# Side-chain chemistry of a nanobody against 5-hydroxyisourate hydrolase

The site on 5-hydroxyisourate hydrolase posed a problem of mixed chemistry. Its strands and loops placed hydrophobic side chains among histidines, charged groups and exposed backbone, so a binder had to cover nonpolar surface without stranding polar atoms away from water. The structures and binding effects described here, however plausible, were computed rather than measured.

Target sequence: MSLSTHVLDAAKGLPAAGVAVRLDRRGEDGAWTTLAEASTDADGRIKEWGVLPQEGVHRLTFGTEGLSEFYPEVAVAFTIGDPGRHYHVPLLISPFAYSTYRGS

Starting nanobody sequence: QVQLQESGGGLVQPGGSLRLSCAASGFTSRILLMYWVRQAPEKGLEWVSTILWNNGITYYKDSVKGRFTVSRDNAKNTLYLQMNSLKPEDAAQYYCATWAIDDYELEEYRGQGTQVTVSS

Structure prediction before any mutation:
């Protein structure tokens, strides 16, 4: 697998299970195409999307209403330059802050 | 991998204070947050307090707000919990825990715990 994510409730230090996440890819016209949708597992992870990532700009959109009223949705765009590499793009979220990083 | 070592537990009277410490060590980790959980006999784990490692933002369980203060020393990778005005219901085994980057993934680590006893 070349793309994974992990959602944490950063206020409580707990993985966030059942968070819906959409994976989109941006085309040359600037329009987004949905490649996959999945939900985080009991450990707060998505390890498989059913598709292989391609080169280009991608976006993970997290449905975070259960974790934050202020941030009901978080969208994180990122670039895949080498689709042969593994990318880990987690979300740490609390009621009034979130952070993300590239693990690889 | 990350290793966590708690210390500072003990016996105090109601209204007393204790300061817990948790030292983190290990090659392969960037600490993202650290937190305290506690477990009283025959109870599940209960979250107490969290500190985000990079910016120092803190969160507290409502029942400990104003009595407990979580802090960190980033240079020593050490988490602290100052516990004031201790009550009998605070008696528990206190564990420190962290989410850290290990081999490109987030992993959770937990220490062995330190016992806090509050008795009259």
């Amino acid at each position: 697998m070349s793309l994974s994510t992990h959602v944490l409730d950063a206020a409580k230090g707990l993985p966030a299970a059942g968070v819906a996440v959409r994976l989109d890819r941006r085309g040359e016209d600037g329009a987004w195409t949905t490649l996959a949708e999945a939900s985080t597992d009991a450990d707060g992870r998505i390890k498989e999307w059913g598709v292989l990532p391609q080169e280009g700009v991608h976006r993970l959109t997290f449905g975070t209403e259960g974790l934050s009223e202020f941030y009901p949705e978080v969208a994180v765009a990122f670039t895949i330059g080498d689709p042969g590499r593994h990318y880990h793009v987690p979300l740490l979220i609390s009621p009034f802050a979130y952070s993300t990083y590239r693990g690889s | 991998q990350v290793q966590l070592q708690e210390s500072g537990g003990g016996l105090v009277q109601p209204g007393g204070s204790l300061r817990l410490s948790c030292a983190a060590s290990g090659f392969t980790s960037r600490i993202l947050l650290m937190y305290w959980v506690r477990q009283a006999p025959e109870k599940g784990l209960e979250w107490v307090s969290t500190i985000l490692w990079n910016n120092g933002i803190t969160y507290y369980k409502d029942s400990v707000k104003g009595r407990f203060t979580v802090s960190r020393d980033n240079a020593k990778n050490t988490l602290y919990l100052q516990m004031n005005s201790l009550k009998p219901e605070d008696a528990a085994q206190y564990y420190c825990a962290t989410w850290a980057i290990d081999d490109y993934e987030l992993e959770e680590y937990r220490g062995q715990g330190t016992q806090v006893t509050v008795s009259s």

Numbering ran sequentially along each chain rather than by an antibody scheme. All mutations were in the nanobody, and each round was built on, and compared with, the best design so far.

## Round 1

Mutating tyrosine 35 to glutamine in CDR1 and leucine 106 to aspartate in CDR3 improved predicted binding, and both were kept. The starting nanobody had no reliable placement on the target. Now Asp106 lay against target His6, hydrogen-bonded to target His6 and His88, and engaged target Arg45 through a salt bridge and its own backbone. Gln35 only grazed target Lys12 and Gly13. A carboxylate plausibly suited this cluster of hydrogen-bond donors, although neither mutation was tested alone.

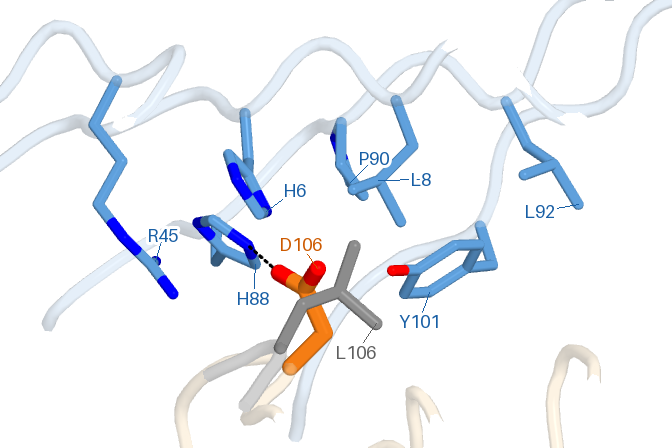
Leucine 106 to aspartate, with the old side chain in gray, the new one in orange, and target residues including His6, Arg45 and His88 in blue. Here and below, any dashes link polar atoms that lie close in one sampled model; the discussion ignores those that don't recur across predictions.

## Round 2

Leucine 33 to phenylalanine in CDR1 and threonine 50 to tyrosine in CDR2 reduced predicted binding. Leu33 had rested on target Ala10 and Gly13, and Thr50 had hydrogen-bonded to the backbone of target Ala11. The variant could not be placed with confidence, perhaps because aromatic rings were too bulky so close to this target loop.

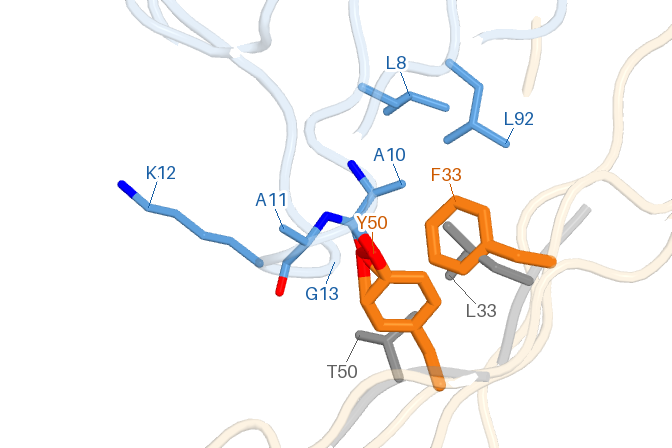
Threonine 50 to tyrosine and leucine 33 to phenylalanine, beside target Ala10, Ala11, Lys12 and Gly13.

## Round 3

With leucine 32 changed to aspartate in CDR1 and aspartate 103 to tyrosine in CDR3, predicted binding was reduced. Leu32 had leaned on target Tyr101, whereas Asp103 had merely brushed target Gly103 and Ser104. No dependable complex emerged. Replacing a hydrophobic contact with a charge may have been costly, but the new tyrosine could also have contributed.

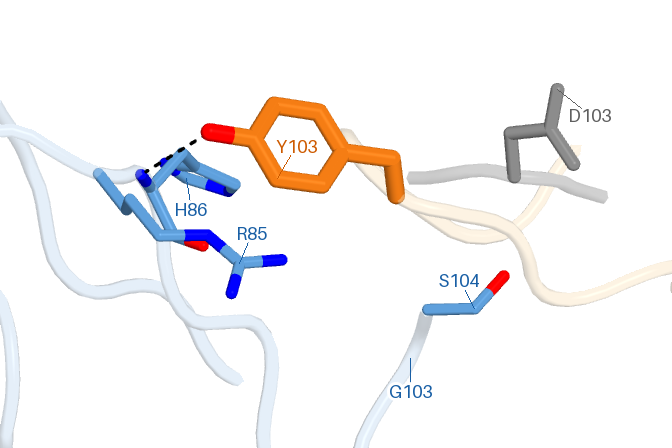
Aspartate 103 to tyrosine, with target Arg85, His86, Gly103 and Ser104.

## Round 4

Tyrosine 104 to glycine and aspartate 106 to glutamate, both in CDR3, greatly improved predicted binding and were carried forward. Tyr104 had only skimmed the target, whereas Gly104 formed a backbone-to-backbone hydrogen bond with target Ser104. Glu106, longer by a methylene, kept the hydrogen bonds to target His6, His88 and Arg45, though not the salt bridge. It also hydrogen-bonded to target Tyr101 and lay against that ring, Leu8 and Pro90.

Elsewhere, binder Thr50 settled against target Ala11, binder Leu32 left target Tyr101, and binder Glu105 lost hydrogen bonds to target Ser4 and His86. Longer reach and a more flexible backbone probably outweighed these losses, though their shares could not be separated.

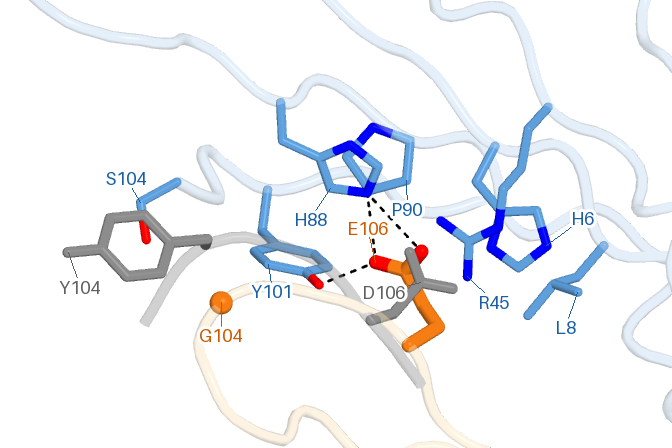
Aspartate 106 to glutamate and tyrosine 104 to glycine, with target His6, Arg45, His88, Tyr101 and Ser104.

## Round 5

The CDR3 mutations tryptophan 99 to tyrosine and glutamate 106 to alanine sharply reduced predicted binding. Trp99 had covered target His6, Leu8, Gly13 and Pro15 and hydrogen-bonded to the backbone of that glycine. The variant had no trustworthy placement, presumably because it lacked both the broad indole and the carboxylate.

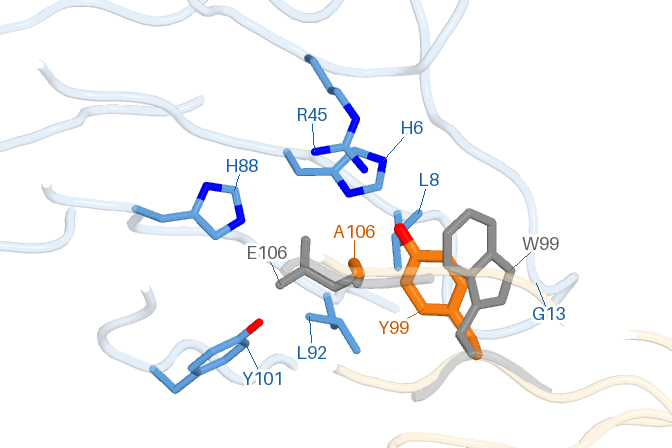
Glutamate 106 to alanine and tryptophan 99 to tyrosine, laid onto the earlier design's pose near target His6, Leu8, Gly13 and His88.

## Round 6

Exchanging glutamine 35 for threonine and glutamate 106 for tyrosine reduced predicted binding. In the best design so far, Gln35 hydrogen-bonded to the backbone of target Lys12, which the shorter threonine scarcely reached. Tyr106 spread onto target Leu91 and Leu92 and bonded to the latter's backbone, but gave up the glutamate's hydrogen bonds. Binder Gly104 gained a backbone bond to target Tyr101, while binder Glu105 slipped off target His88. The added contacts apparently did not repay the lost ones.

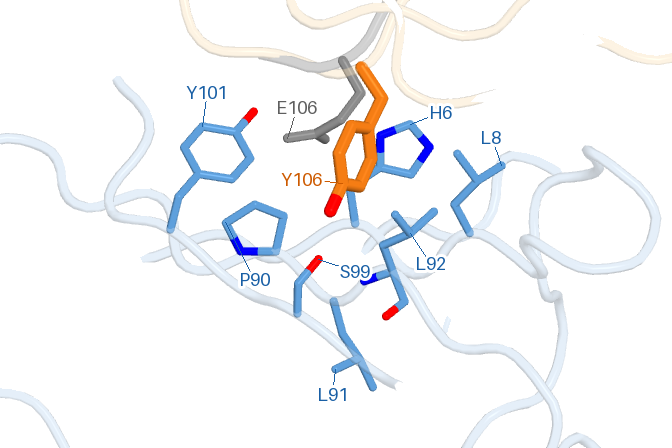
Glutamate 106 to tyrosine, among target His6, Leu8, Pro90, Leu92 and Tyr101.

## Round 7

Arginine 30 to phenylalanine in CDR1, paired with glycine 104 to tyrosine, reduced predicted binding. Arg30 had grazed target Tyr101, and Phe30 found no lasting partner, although binder Leu32 regained contact with that tyrosine. Tyr104 rested on target Gly103 but lacked the backbone bond to target Ser104, a plausible source of the decline.

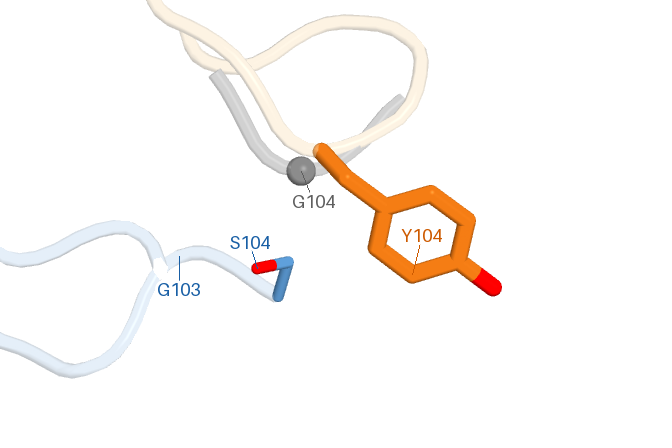
Glycine 104 to tyrosine, beside target Gly103 and Ser104.

## Round 8

After glutamine 35 was mutated to isoleucine and, in CDR2, tyrosine 59 to asparagine, predicted binding was reduced. Isoleucine had no polar group to offer the backbone of target Lys12. Tyr59 had spanned target Ala11, Ser94 and Pro95 and hydrogen-bonded to the serine, whereas the smaller Asn59 reached only the alanine. Either loss could have mattered.

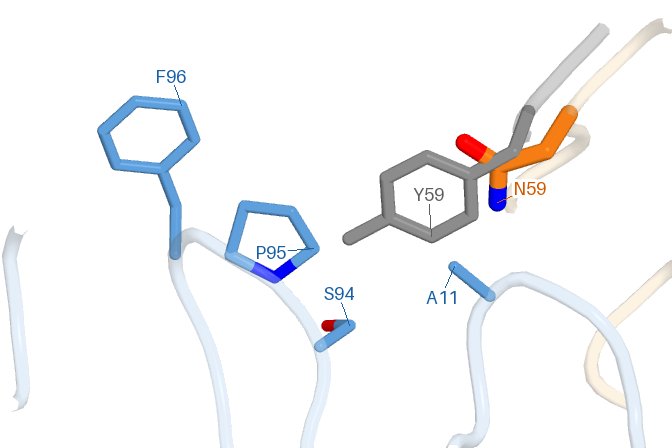
Tyrosine 59 to asparagine, with target Ala11, Ser94, Pro95 and Phe96.

## Round 9

Arginine 30 to serine, together with tryptophan 53 to isoleucine in CDR2, improved predicted binding, and both were retained. Ser30 lost the arginine's faint contact with target Tyr101, and neither side chain at position 53 touched the target consistently. The contacts did not explain the gain.

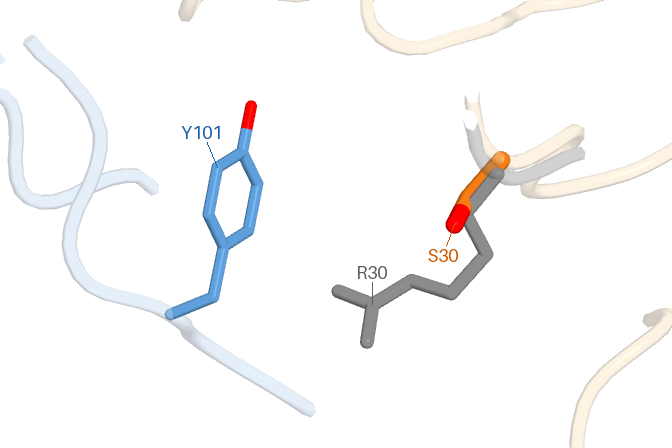
Arginine 30 to serine, shown with target Tyr101.

## Round 10

Leucine 33 to tyrosine and the CDR2 mutation asparagine 55 to serine strongly reduced predicted binding. Tyr33 kept the leucine's contacts with target Ala10 and Gly13 and added target Leu8 and Leu92, while Ser55 lost a marginal contact with target Ala97. However, binder Thr50, Leu52 and Trp99 no longer sat snugly against target Ala11, Ala10 and Gly13, respectively. The ring may have wedged its neighbors off the loop, consistent with the phenylalanine variant in round 2.

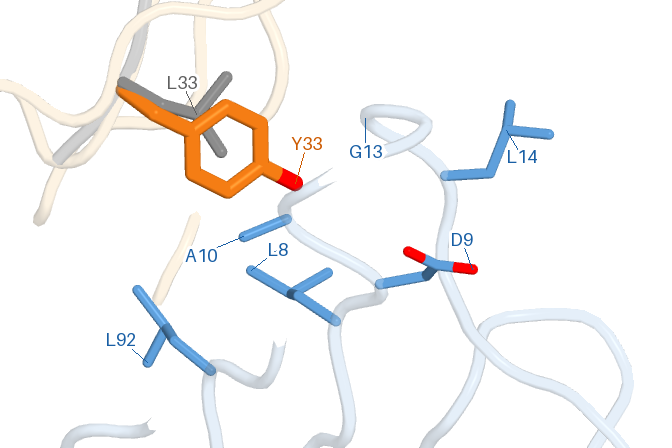
Leucine 33 to tyrosine, near target Leu8, Ala10, Gly13 and Leu92.

## Round 11

In CDR3, isoleucine 101 to leucine and glutamate 105 to proline left predicted binding greatly reduced. Ile101 had lain against target Tyr101, and Glu105 had formed a salt bridge with target Arg45 while touching target His88. The variant's position on the target was uncertain. Proline removed the charge and may have distorted the loop, but the altered branching at position 101 could not be excluded as a cause.

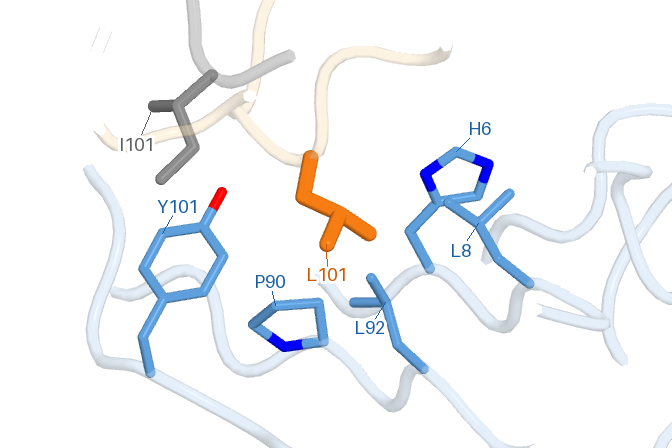
Isoleucine 101 to leucine, superimposed on the earlier design's pose with target Leu8, Pro90, Leu92 and Tyr101.

## Round 12

Leucine 52 to valine in CDR2 and glycine 104 to alanine reduced predicted binding. Valine preserved the contact with target Ala10. Ala104 touched target Ser104 but lost the backbone hydrogen bond, suggesting that even a methyl group disfavored the conformation open to glycine.

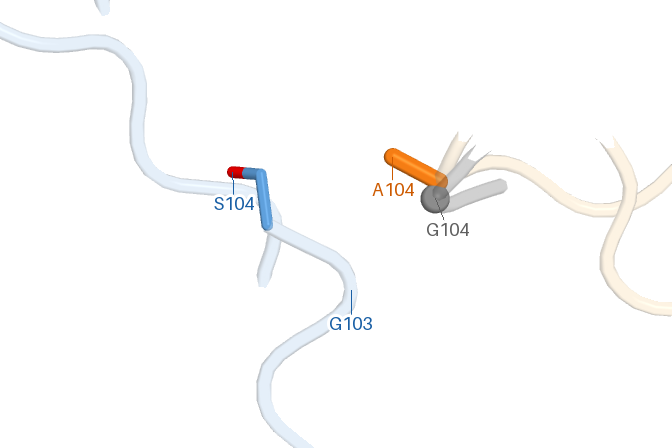
Glycine 104 to alanine, next to target Gly103 and Ser104.

## Round 13

Reverting serine 30 to arginine while mutating glutamate 106 to leucine steeply reduced predicted binding. Neither residue at position 30 held a stable contact. Leu106 nestled against target His6, Leu92 and Tyr101 but made none of the glutamate's hydrogen bonds. Binder Trp99 also parted from target His6, and binder Gly104 lost its bond to target Ser104, suggesting that the glutamate had helped position the surrounding loop.

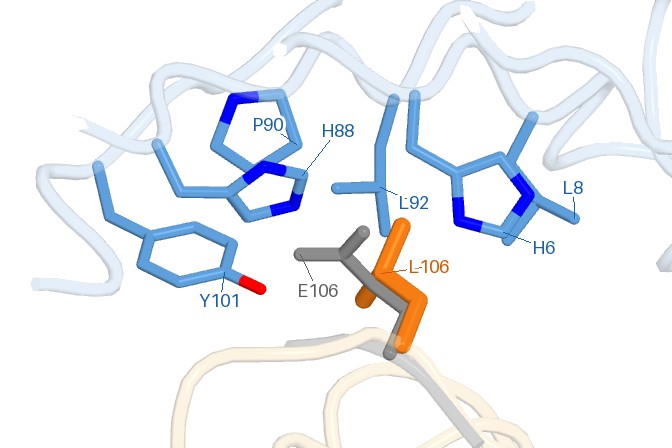
Glutamate 106 to leucine, with target His6, His88, Leu92 and Tyr101.

## Round 14

When isoleucine 53 to tryptophan accompanied glutamate 106 to leucine, predicted binding was again greatly reduced. Position 53 still lacked a persistent contact, Leu106 met the same partners, and binder Trp99 and Gly104 suffered the same losses. The repetition implicated the leucine, although each of these rounds also undid part of round 9.

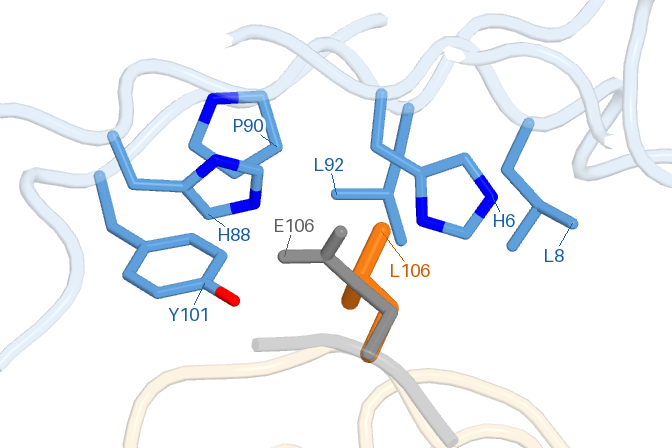
Glutamate 106 to leucine, amid target His6, Leu8, His88, Pro90 and Tyr101.

## Round 15

Glutamine 35 to lysine and threonine 50 to tyrosine severely reduced predicted binding. Gln35 and Thr50 had hydrogen-bonded to the backbone of target Lys12 and Ala11, respectively, and the variant yielded no reliable complex. A positive charge near the target lysine, crowding by the ring, or both might have been responsible.

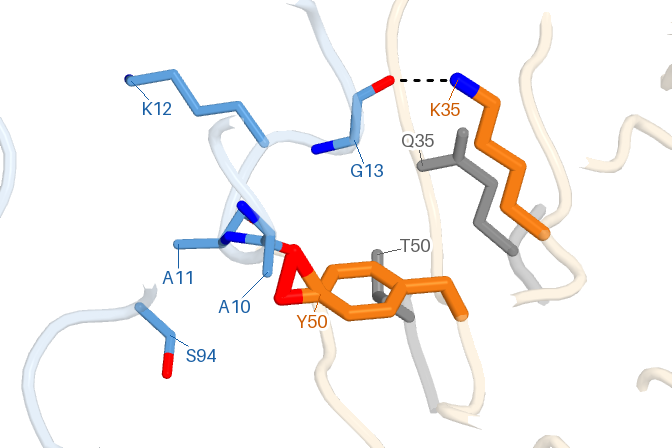
Threonine 50 to tyrosine and glutamine 35 to lysine, by target Ala10, Ala11, Lys12 and Gly13.

## Round 16

With tryptophan 99 mutated to arginine and isoleucine 101 to methionine, predicted binding was sharply reduced. Of the tryptophan's partners, Arg99 retained only target Leu8, while Met101 stayed against target Tyr101. Binder Leu32 also reached that tyrosine, and binder Glu105 lost its contact with target His88. The likeliest explanation was that a flexible, charged chain could not replace the flat indole.

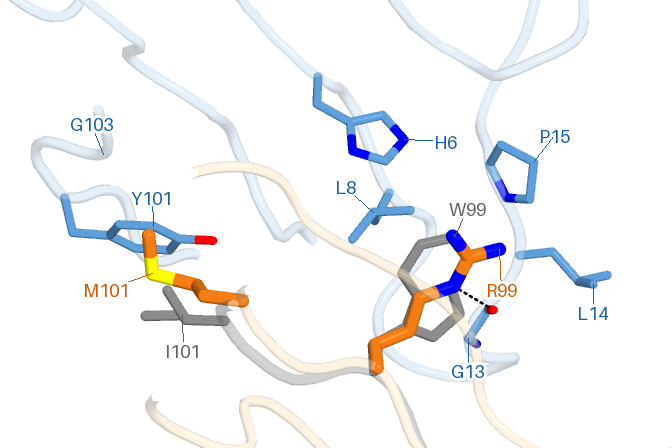
Tryptophan 99 to arginine and isoleucine 101 to methionine, with target His6, Leu8, Gly13, Pro15 and Tyr101.

## The best design and what the predictions favored

The round 9 design was best overall, with a confidently modelled interface and greatly improved predicted binding over the start. It carried arginine 30 to serine, tyrosine 35 to glutamine, tryptophan 53 to isoleucine, tyrosine 104 to glycine and leucine 106 to glutamate.

Final nanobody sequence: QVQLQESGGGLVQPGGSLRLSCAASGFTSSILLMQWVRQAPEKGLEWVSTILINNGITYYKDSVKGRFTVSRDNAKNTLYLQMNSLKPEDAAQYYCATWAIDDGEEEEYRGQGTQVTVSS

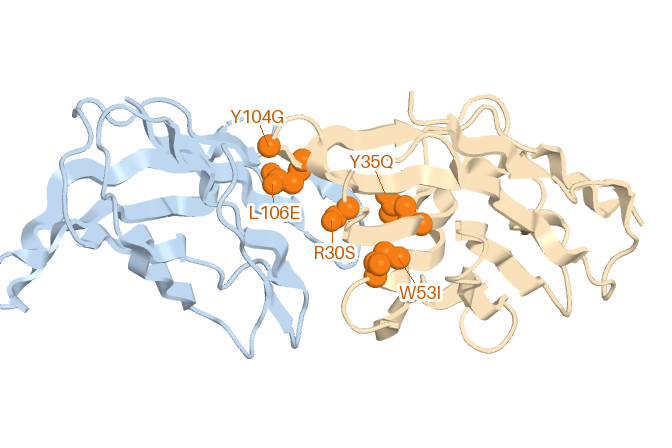
The whole final complex, with the target in pale blue, the binder in pale orange, and side chains that differ from the start as orange spheres.

Because mutations came in pairs, preferences at single positions remained inferences. In CDR3, the predictions favored glutamate at 106, long enough to hydrogen-bond to target His6, His88 and Tyr101, and tryptophan at 99, broad enough to cover target His6, Leu8, Gly13 and Pro15. Around them they favored glycine at 104 for backbone pairing with target Ser104, an acid at 105 facing target Arg45, and isoleucine at 101 against target Tyr101.

Along the target loop from Ala10 to Gly13, they favored moderately sized binder side chains: leucines at 33 and 52, and neutral hydrogen-bonding Gln35 and Thr50. Binder Tyr59 bridged to target Ser94 and Pro95, binder Leu32 met target Leu92, and the untested framework Trp47 held target Ala11 and Lys12. The predictions argued against aromatic rings at 33 or 50, any side chain at 104, and hydrophobic replacements at 106, even where these added contacts of their own.